# Reading a nanobody's interface with a DUF2442 domain-containing protein

This site on a DUF2442 domain-containing protein poses a mixed chemical problem. Small nonpolar side chains sit on its strands, with acidic residues and arginines close by. A binder has to cover the nonpolar surface while leaving each neighboring charge either a partner or access to water.

Target sequence: MRTLTLENDPLAVAVEFSADAFRVVLDDGRELSVPLAWFPRLLHATPEQRQAWELIGRGEGLHWEELDEDISVAGLLAGRGDQTRRPPRAA

Starting nanobody: EVQLVESGGGLVQPGGSLTLSCAASGFTVSGNVLAWYRQAPGKKRELVAYILRYDRSDYMKSVKGRFTISRDNAKNSVYLQMNSLRAEDTAVYYCAALDRRERFWYWGQGTLVTVSS

The two are predicted to dock like this:
Amino acid sequence: MRTLTLENDPLAVAVEFSADAFRVVLDDGRELSVPLAWFPRLLHATPEQRQAWELIGRGEGLHWEELDEDISVAGLLAGRGDQTRRPPRAA
Amino acid sequence: EVQLVESGGGLVQPGGSLTLSCAASGFTVSGNVLAWYRQAPGKKRELVAYILRYDRSDYMKSVKGRFTISRDNAKNSVYLQMNSLRAEDTAVYYCAALDRRERFWYWGQGTLVTVSS
């Protein structure tokens, strides 16, 4: 039983894009489907720009250098869109 | 201490096949997230394939159907089978692991794959 690990914030492993959303794959096996409309810089980006995501830290967040976009995994789990360069929510 | 050691890179013709291996020490591959990344000259490192703790795997779109990630718990290893190789697959390939206990990403040294006539 992994009861203590269920209280830790999960970490992003990968991001996949579709026409109107992106899917964040988490290390615990969950996937978050996120509307691109929440992140206009990603919505209007080219496929190449979207693909250039990088993990922040161990996967606490995602960074797109060319778009100057940061997205926290904790923020996505709370249902928050990141419309500016906000710092990631503390775990 | 966690170490990841890649092998199996080399020169191969377009349409050919190659199997990359990644031997792990310092942790077991069973129950951990494993991934293959690649970096072509002048480009950013990109995720190629991953396998989650419960053996669910997926791939970047350009390699889906051609590449297969797998793990062998008995050999404590992860593999990338690459079929129908193309020139754009030329890159240094890196094995990466997220150690569930430490919650820390480890990286191998990389192995070069060159797809050329």
């Amino acid at each position: 039983m992994r009861t203590l690990t269920l209280e830790n914030d999960p970490l992003a492993v990968a991001v996949e894009f579709s026409a109107d959303a992106f899917r964040v794959v988490l290390d615990d096996g969950r996937e978050l489907s996120v509307p691109l409309a929440w992140f206009p810089r990603l919505l209007h980006a080219t496929p190449e720009q979207r693909q250039a995501w990088e993990l922040i830290g161990r996967g606490e967040g995602l960074h797109w250098e060319e778009l100057d976009e940061d997205i926290s995994v904790a923020g996505l789990l709370a249902g928050r869109g990141d419309q500016t360069r906000r710092p990631p929510r503390a775990a | 201490e966690v170490q990841l050691v890649e092998s199996g890179g080399g020169l191969v013709q377009p349409g050919g096949s190659l199997t990359l291996s990644c031997a792990a020490s310092g942790f077991t591959v069973s129950g951990n997230v494993l991934a293959w990344y690649r970096q072509a000259p002048g480009k950013k490192r990109e995720l190629v394939a991953y396998i989650l703790r419960y053996d669910r795997s997926d791939y970047m779109k350009s390699v889906k159907g051609r590449f297969t990630i797998s793990r062998d718990n008995a050999k404590n290893s992860v593999y990338l089978q690459m079929n129908s190789l193309r020139a754009e697959d030329t890159a240094v390939y890196y094995c990466a692991a997220l150690d569930r206990r430490e919650r820390f990403w480890y990286w191998g040294q990389g192995t070069l794959v060159t797809v050329s006539s």

The structures here are computed rather than measured, so read every effect on binding as a prediction. Numbering runs sequentially along each chain and follows no antibody scheme.

In the starting model, the binder's first two variable loops, CDR1 and CDR2, face target V13, A14 and V25 and the acidic D27, D28 and E31. Its third loop, CDR3, reaches target L11, D27, L55 and R58, and its framework meets target W53 and E54. Each variant carries one mutation and is compared with the parent, meaning the best design so far.

## 1. Y50W

The mutation modeled here is Y50W, in CDR2, and it appears to impair binding. The parent's tyrosine rests against target V13, A14 and V25, whereas the tryptophan variant cannot be placed reliably on the target. The larger ring may not fit over these strands, although without a trustworthy structure that remains an inference.

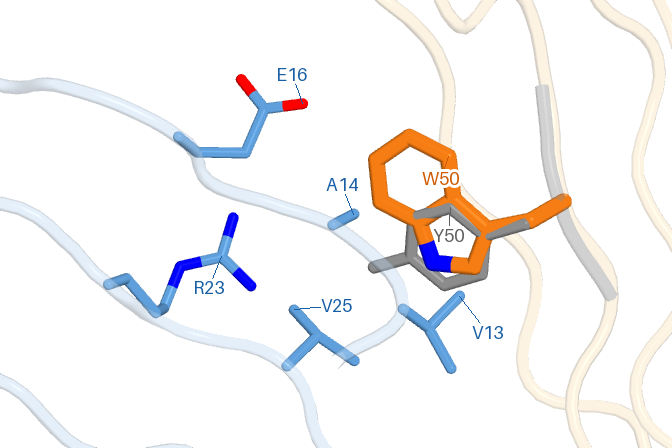
Y50W laid onto the parent's pose near target V13, A14, E16, R23 and V25, with the old side chain gray, the new one orange and target residues blue. These views use one predicted model apiece and draw its polar contacts as dashes; the text goes by what most predictions agree on, which may be fewer bonds.

## 2. D58K

For the D58K variant, the predicted affinity declines. Binder D58, in CDR2, only grazes target R23, and with lysine the complex has no dependable arrangement. Reversing the charge puts a positive group near an arginine, which could be costly because charges interact even without close packing.

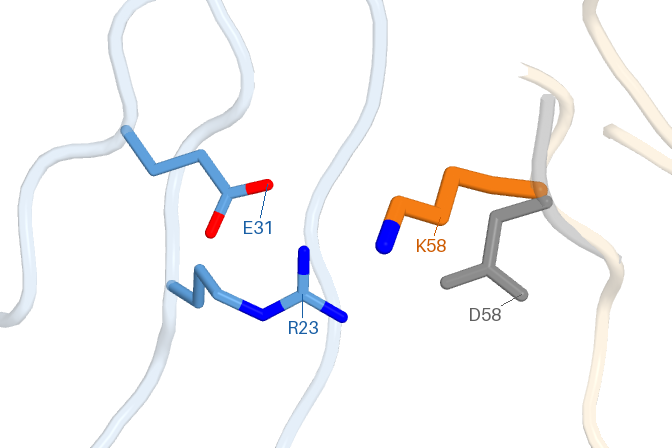
D58K laid onto the parent's pose, with target R23 and E31.

## 3. R56K

After R56K, the binder is predicted to hold the target more loosely than the parent does. This CDR2 arginine lies against target E31 and forms a salt bridge with it, despite the like charge of target R23 nearby. The lysine variant's placement is uncertain. Since lysine keeps the charge, the reach or hydrogen-bonding geometry of arginine's flat guanidinium group probably matters too.

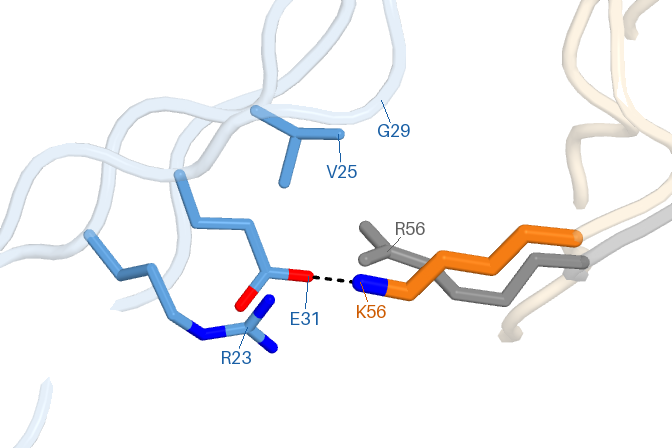
R56K with target R23, V25, G29 and E31.

## 4. L52Y

L52Y is a predicted loss for binding. The parent's CDR2 leucine makes a nonpolar contact with target V25, but no convincing binding mode emerges with tyrosine. A long, rigid aromatic side chain may be hard to accommodate in the leucine's space.

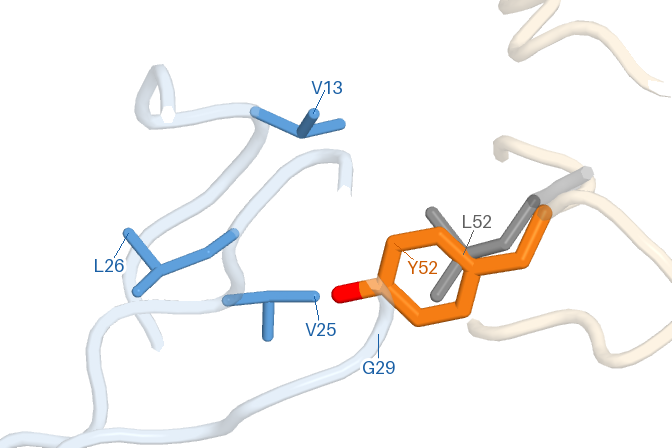
L52Y laid onto the parent's pose, with target V13, V25, L26 and G29.

## 5. L52N

Given L52N, the variant is expected to fall short of the parent in binding. Leucine's contact with target V25 again gives way to an unreliable model. Asparagine is close to leucine in size, so polarity is the likelier problem: its amide would shed water without finding a hydrogen-bond partner on a valine side chain.

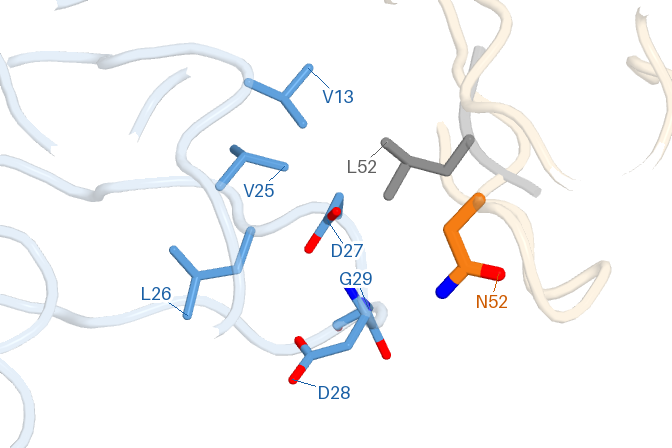
L52N with target V13 and the stretch from V25 to G29.

## 6. R53K

There is reason to expect that R53K makes binding weaker. Binder R53, in CDR2, hydrogen-bonds to the backbone of target D27 and leans on D28. The lysine variant is modeled too uncertainly to assign contacts. Keeping a positive charge beside this acidic loop is apparently not enough to preserve the parent's arrangement.

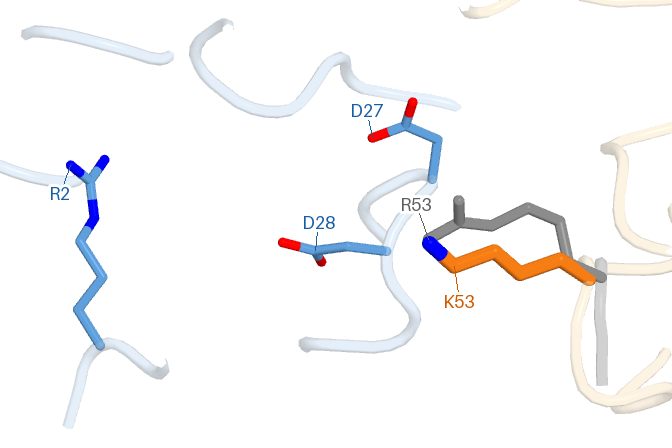
R53K with target R2, D27 and D28.

## 7. R56N

When R56N is modeled, it appears to impair binding. The mutation removes the CDR2 charge that pairs with target E31, and the binder finds no well-defined position. Asparagine can form hydrogen bonds, but it is neutral and probably too short to replace that pairing.

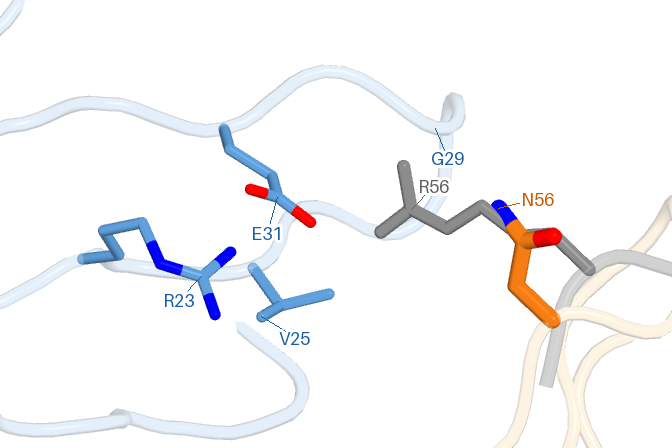
R56N with target R23, V25, G29 and E31.

## 8. Y50I

With Y50I, the computed affinity declines. Tyrosine spans target V13, A14 and V25, while the isoleucine variant offers no reliable contacts to compare. Together with Y50W, this suggests that hydrophobicity alone does not satisfy this CDR2 position and that shape counts.

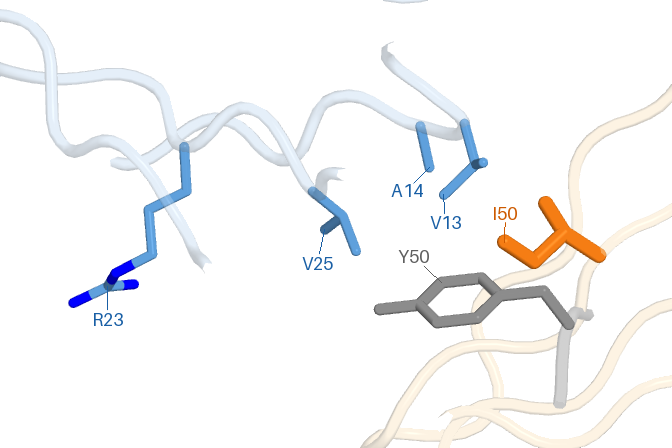
Y50I with target V13, A14, R23 and V25.

## 9. V33M

After V33M, the binder's predicted grip is looser than the parent's. This CDR1 valine fits against target V13 and D27, and methionine leaves the bound arrangement in doubt. A longer, more flexible chain may crowd a spot that suits a compact one.

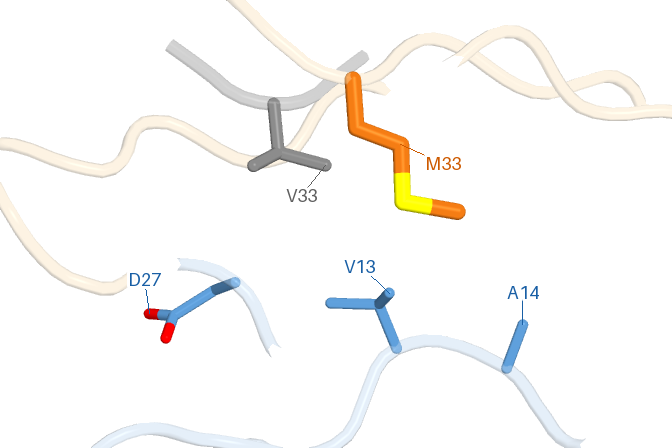
V33M with target V13, A14 and D27.

## 10. Y59N

Y59N is a predicted gain for binding. The CDR2 tyrosine only brushes target E16, and the asparagine makes no lasting contact with the target, so the contacts do not explain the improvement. Y59N is carried forward, and this variant replaces the starting design as the parent.

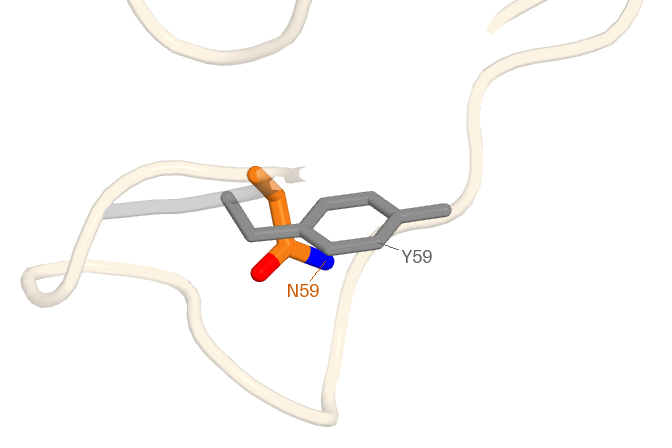
Y59N, with no target residue close enough to be drawn.

## 11. F104E

Given F104E, the variant is expected to surpass the parent in binding by a wide margin. At this CDR3 position, phenylalanine and glutamate alike make only glancing contact with target R58. A negative charge may complement that arginine, or suit a lightly buried position better than an aromatic ring does, but no new salt bridge appears to account for so large a gain. The parent now carries Y59N and F104E.

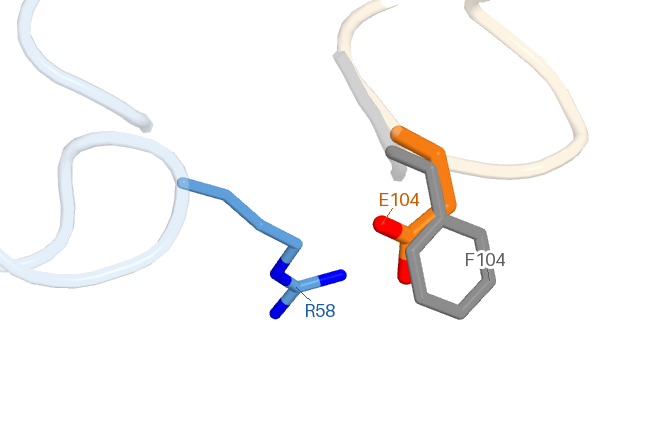
F104E with target R58.

## 12. Y50V

There is reason to expect that Y50V makes binding much weaker. The CDR2 ring that covers target V13, A14 and V25 is gone, and no credible complex is found. Valine is probably too small to span this patch. Tryptophan, isoleucine and valine all fare worse than tyrosine, which points to a close match of size and shape.

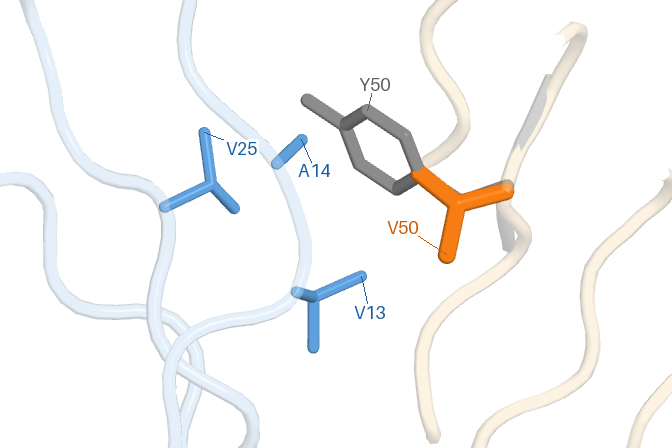
Y50V laid onto the parent's pose, with target V13, A14 and V25.

## 13. W105L

The modeled mutation is W105L, in CDR3, and it appears to impair binding severely. Tryptophan lies against target L55 and R58 and hydrogen-bonds to the R58 backbone. Leucine still touches R58, but it misses L55 and has no side-chain donor for the hydrogen bond. Elsewhere, binder R100 settles against target D27 and takes over the salt bridge from binder R103. The cost plausibly comes from losing the indole's broad surface and NH group, though that rearrangement may contribute.

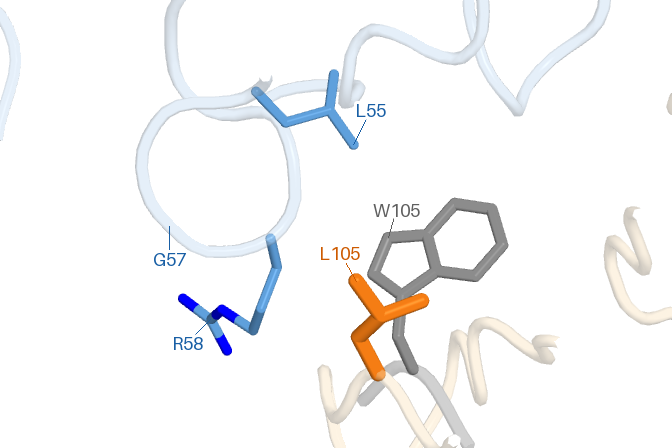
W105L with target L55, G57 and R58.

## 14. Y54R

For the Y54R variant, the predicted affinity falls. Binder Y54, in CDR2, skims target D28, while arginine finds no consistent partner. Neighboring binder R53 gains a salt bridge with target D27, so the contacts give no clear reason for the decline. An added salt bridge does not guarantee a better design.

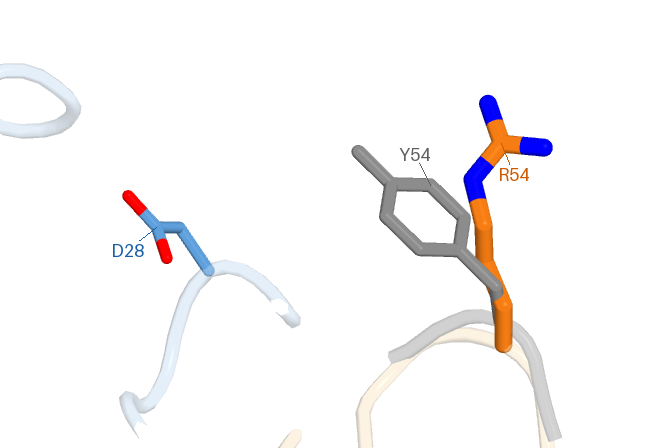
Y54R with target D28.

## 15. R56H

After R56H, the binder is expected to hold on more loosely than the parent does. In the current parent, this CDR2 arginine hydrogen-bonds to the backbone of target G29 as well as forming its salt bridge with E31. Histidine keeps only a faint contact with E31. It is shorter and mostly uncharged at neutral pH, and as with lysine and asparagine, it seems unable to supply arginine's combination of reach, charge and donors.

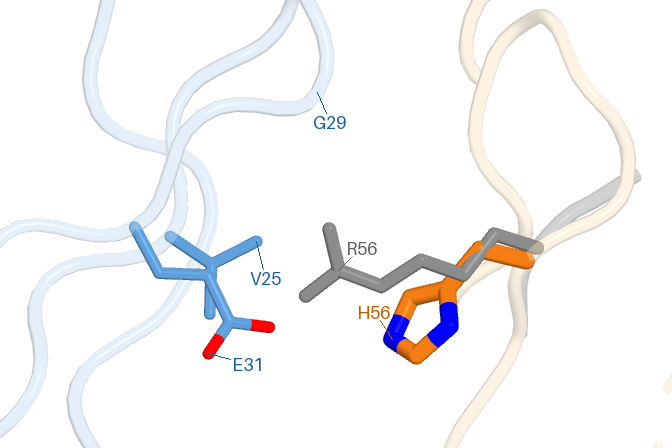
R56H with target V25, G29 and E31.

## 16. R53P

R53P is a computed gain for binding. Proline gives up the arginine's hydrogen bond to the target D27 backbone and its contact with D28, and only just reaches D27. However, binder R100 in CDR3 now lies against D27, bonds to its backbone and forms a salt bridge with it, while binder R103 loses its own bridge to that residue.

Proline may make room for R100 to engage the acidic loop, which a long, positive lysine at position 53 might not do. R53P joins Y59N and F104E in the parent.

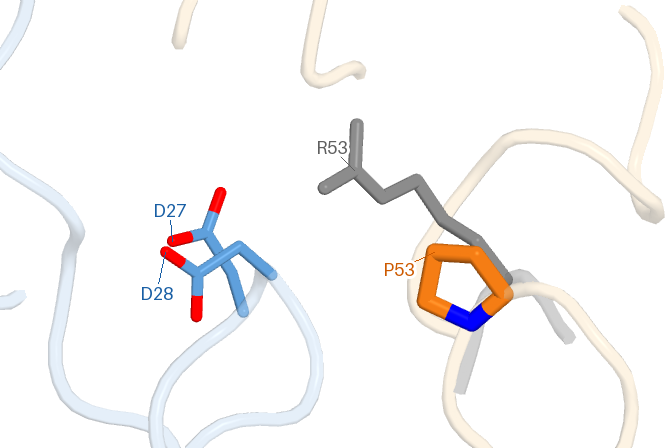
R53P with target D27 and D28.

## 17. P53S

Given P53S, the variant is expected to roughly equal the parent in binding. Proline's marginal contact with target D27 disappears, and binder L52 loses its contact with target V25, at no evident net cost. That serine does about as well suggests that a small, uncharged residue matters more at this CDR2 position than proline's rigidity. The parent keeps P53.

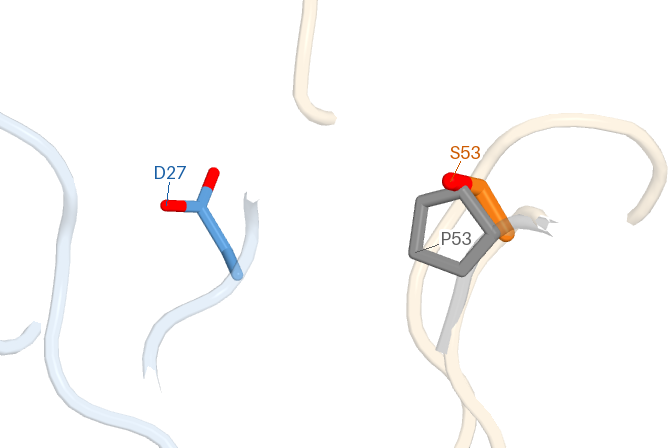
P53S with target D27.

## 18. L52I

There is reason to expect that L52I makes binding neither stronger nor weaker. Leucine meets target V25, while isoleucine also reaches V13 and G29 without apparent benefit. Set beside tyrosine and asparagine, this suggests that the CDR2 position accepts a medium-sized aliphatic side chain with either branching pattern. The parent keeps L52.

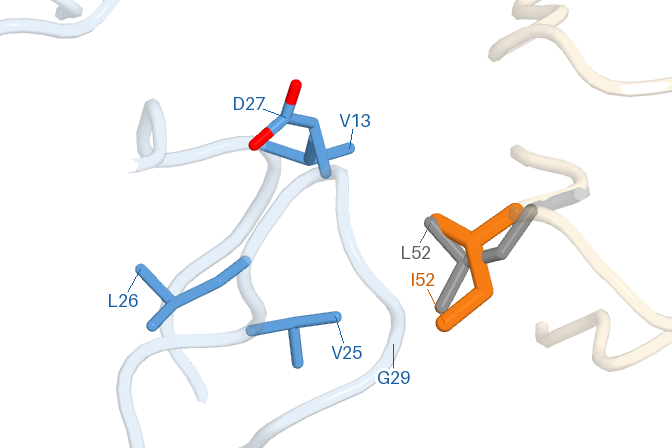
L52I with target V13, V25, L26, D27 and G29.

## 19. R103N

Modeling R103N indicates that it greatly impairs binding. The parent's CDR3 arginine stretches along target N8 and L11 and hydrogen-bonds to the backbone of D9. Asparagine retains the L11 contact and the bond from its own backbone to target R58, but loses N8 and D9. Binder R100 also sits less snugly against target D27. Removing a positive charge near target R58 does not compensate, which suggests that arginine's reach to the N8 and D9 loop is worth more than any repulsion costs.

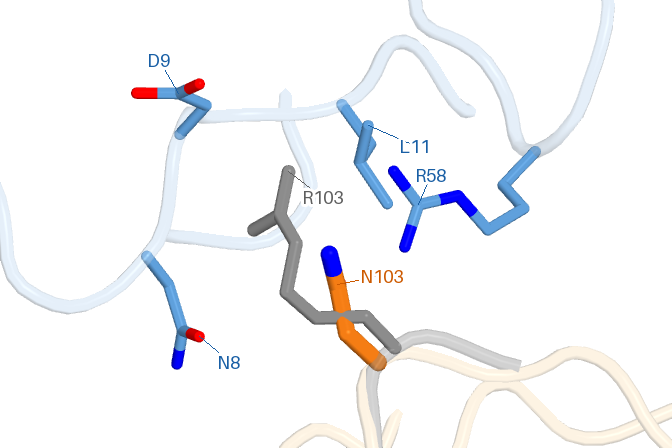
R103N with target N8, D9, L11 and R58.

## The resulting design

The best design is variant 16, which carries R53P, Y59N and F104E. It is predicted to bind far better than the starting nanobody, with moderate confidence in the modeled interface.

Final sequence: EVQLVESGGGLVQPGGSLTLSCAASGFTVSGNVLAWYRQAPGKKRELVAYILPYDRSDNMKSVKGRFTISRDNAKNSVYLQMNSLRAEDTAVYYCAALDRREREWYWGQGTLVTVSS

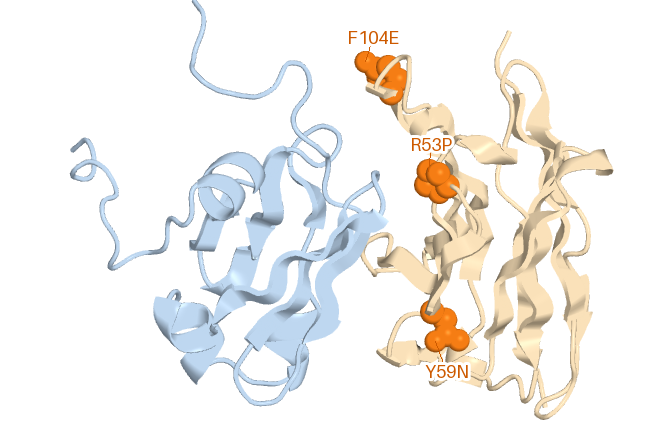
The whole final complex, with the target pale blue, the binder pale orange and the side chains changed by R53P, Y59N and F104E as orange spheres.

## What this target wants from a binder

Over the nonpolar patch of target V13, A14 and V25, the predictions favor closely fitted side chains: a compact valine at binder position 33, tyrosine at 50, and leucine or isoleucine at 52. In the final model, the tyrosine also hydrogen-bonds to target E16.

Around that patch, they favor long side chains that can bond to the target's backbone. Binder R56 engages target G29 and E31, binder R103 reaches target D9, and binder W105 covers target L55 and R58. Binder R100 serves target D27 and D28, with further support from binder K44, L47, M60 and L98, although none of these is tested by mutation.

At the margins, the predictions favor proline or serine at binder position 53, asparagine at 59 and glutamate at 104, all with little or no direct target contact. They argue against methionine at 33, a larger ring or an aliphatic chain at 50, aromatic or polar residues at 52, lysine at 53, and new positive charges at 54 or 58. They also disfavor replacing the binder's R56, even with lysine, and especially shortening its R103 or W105.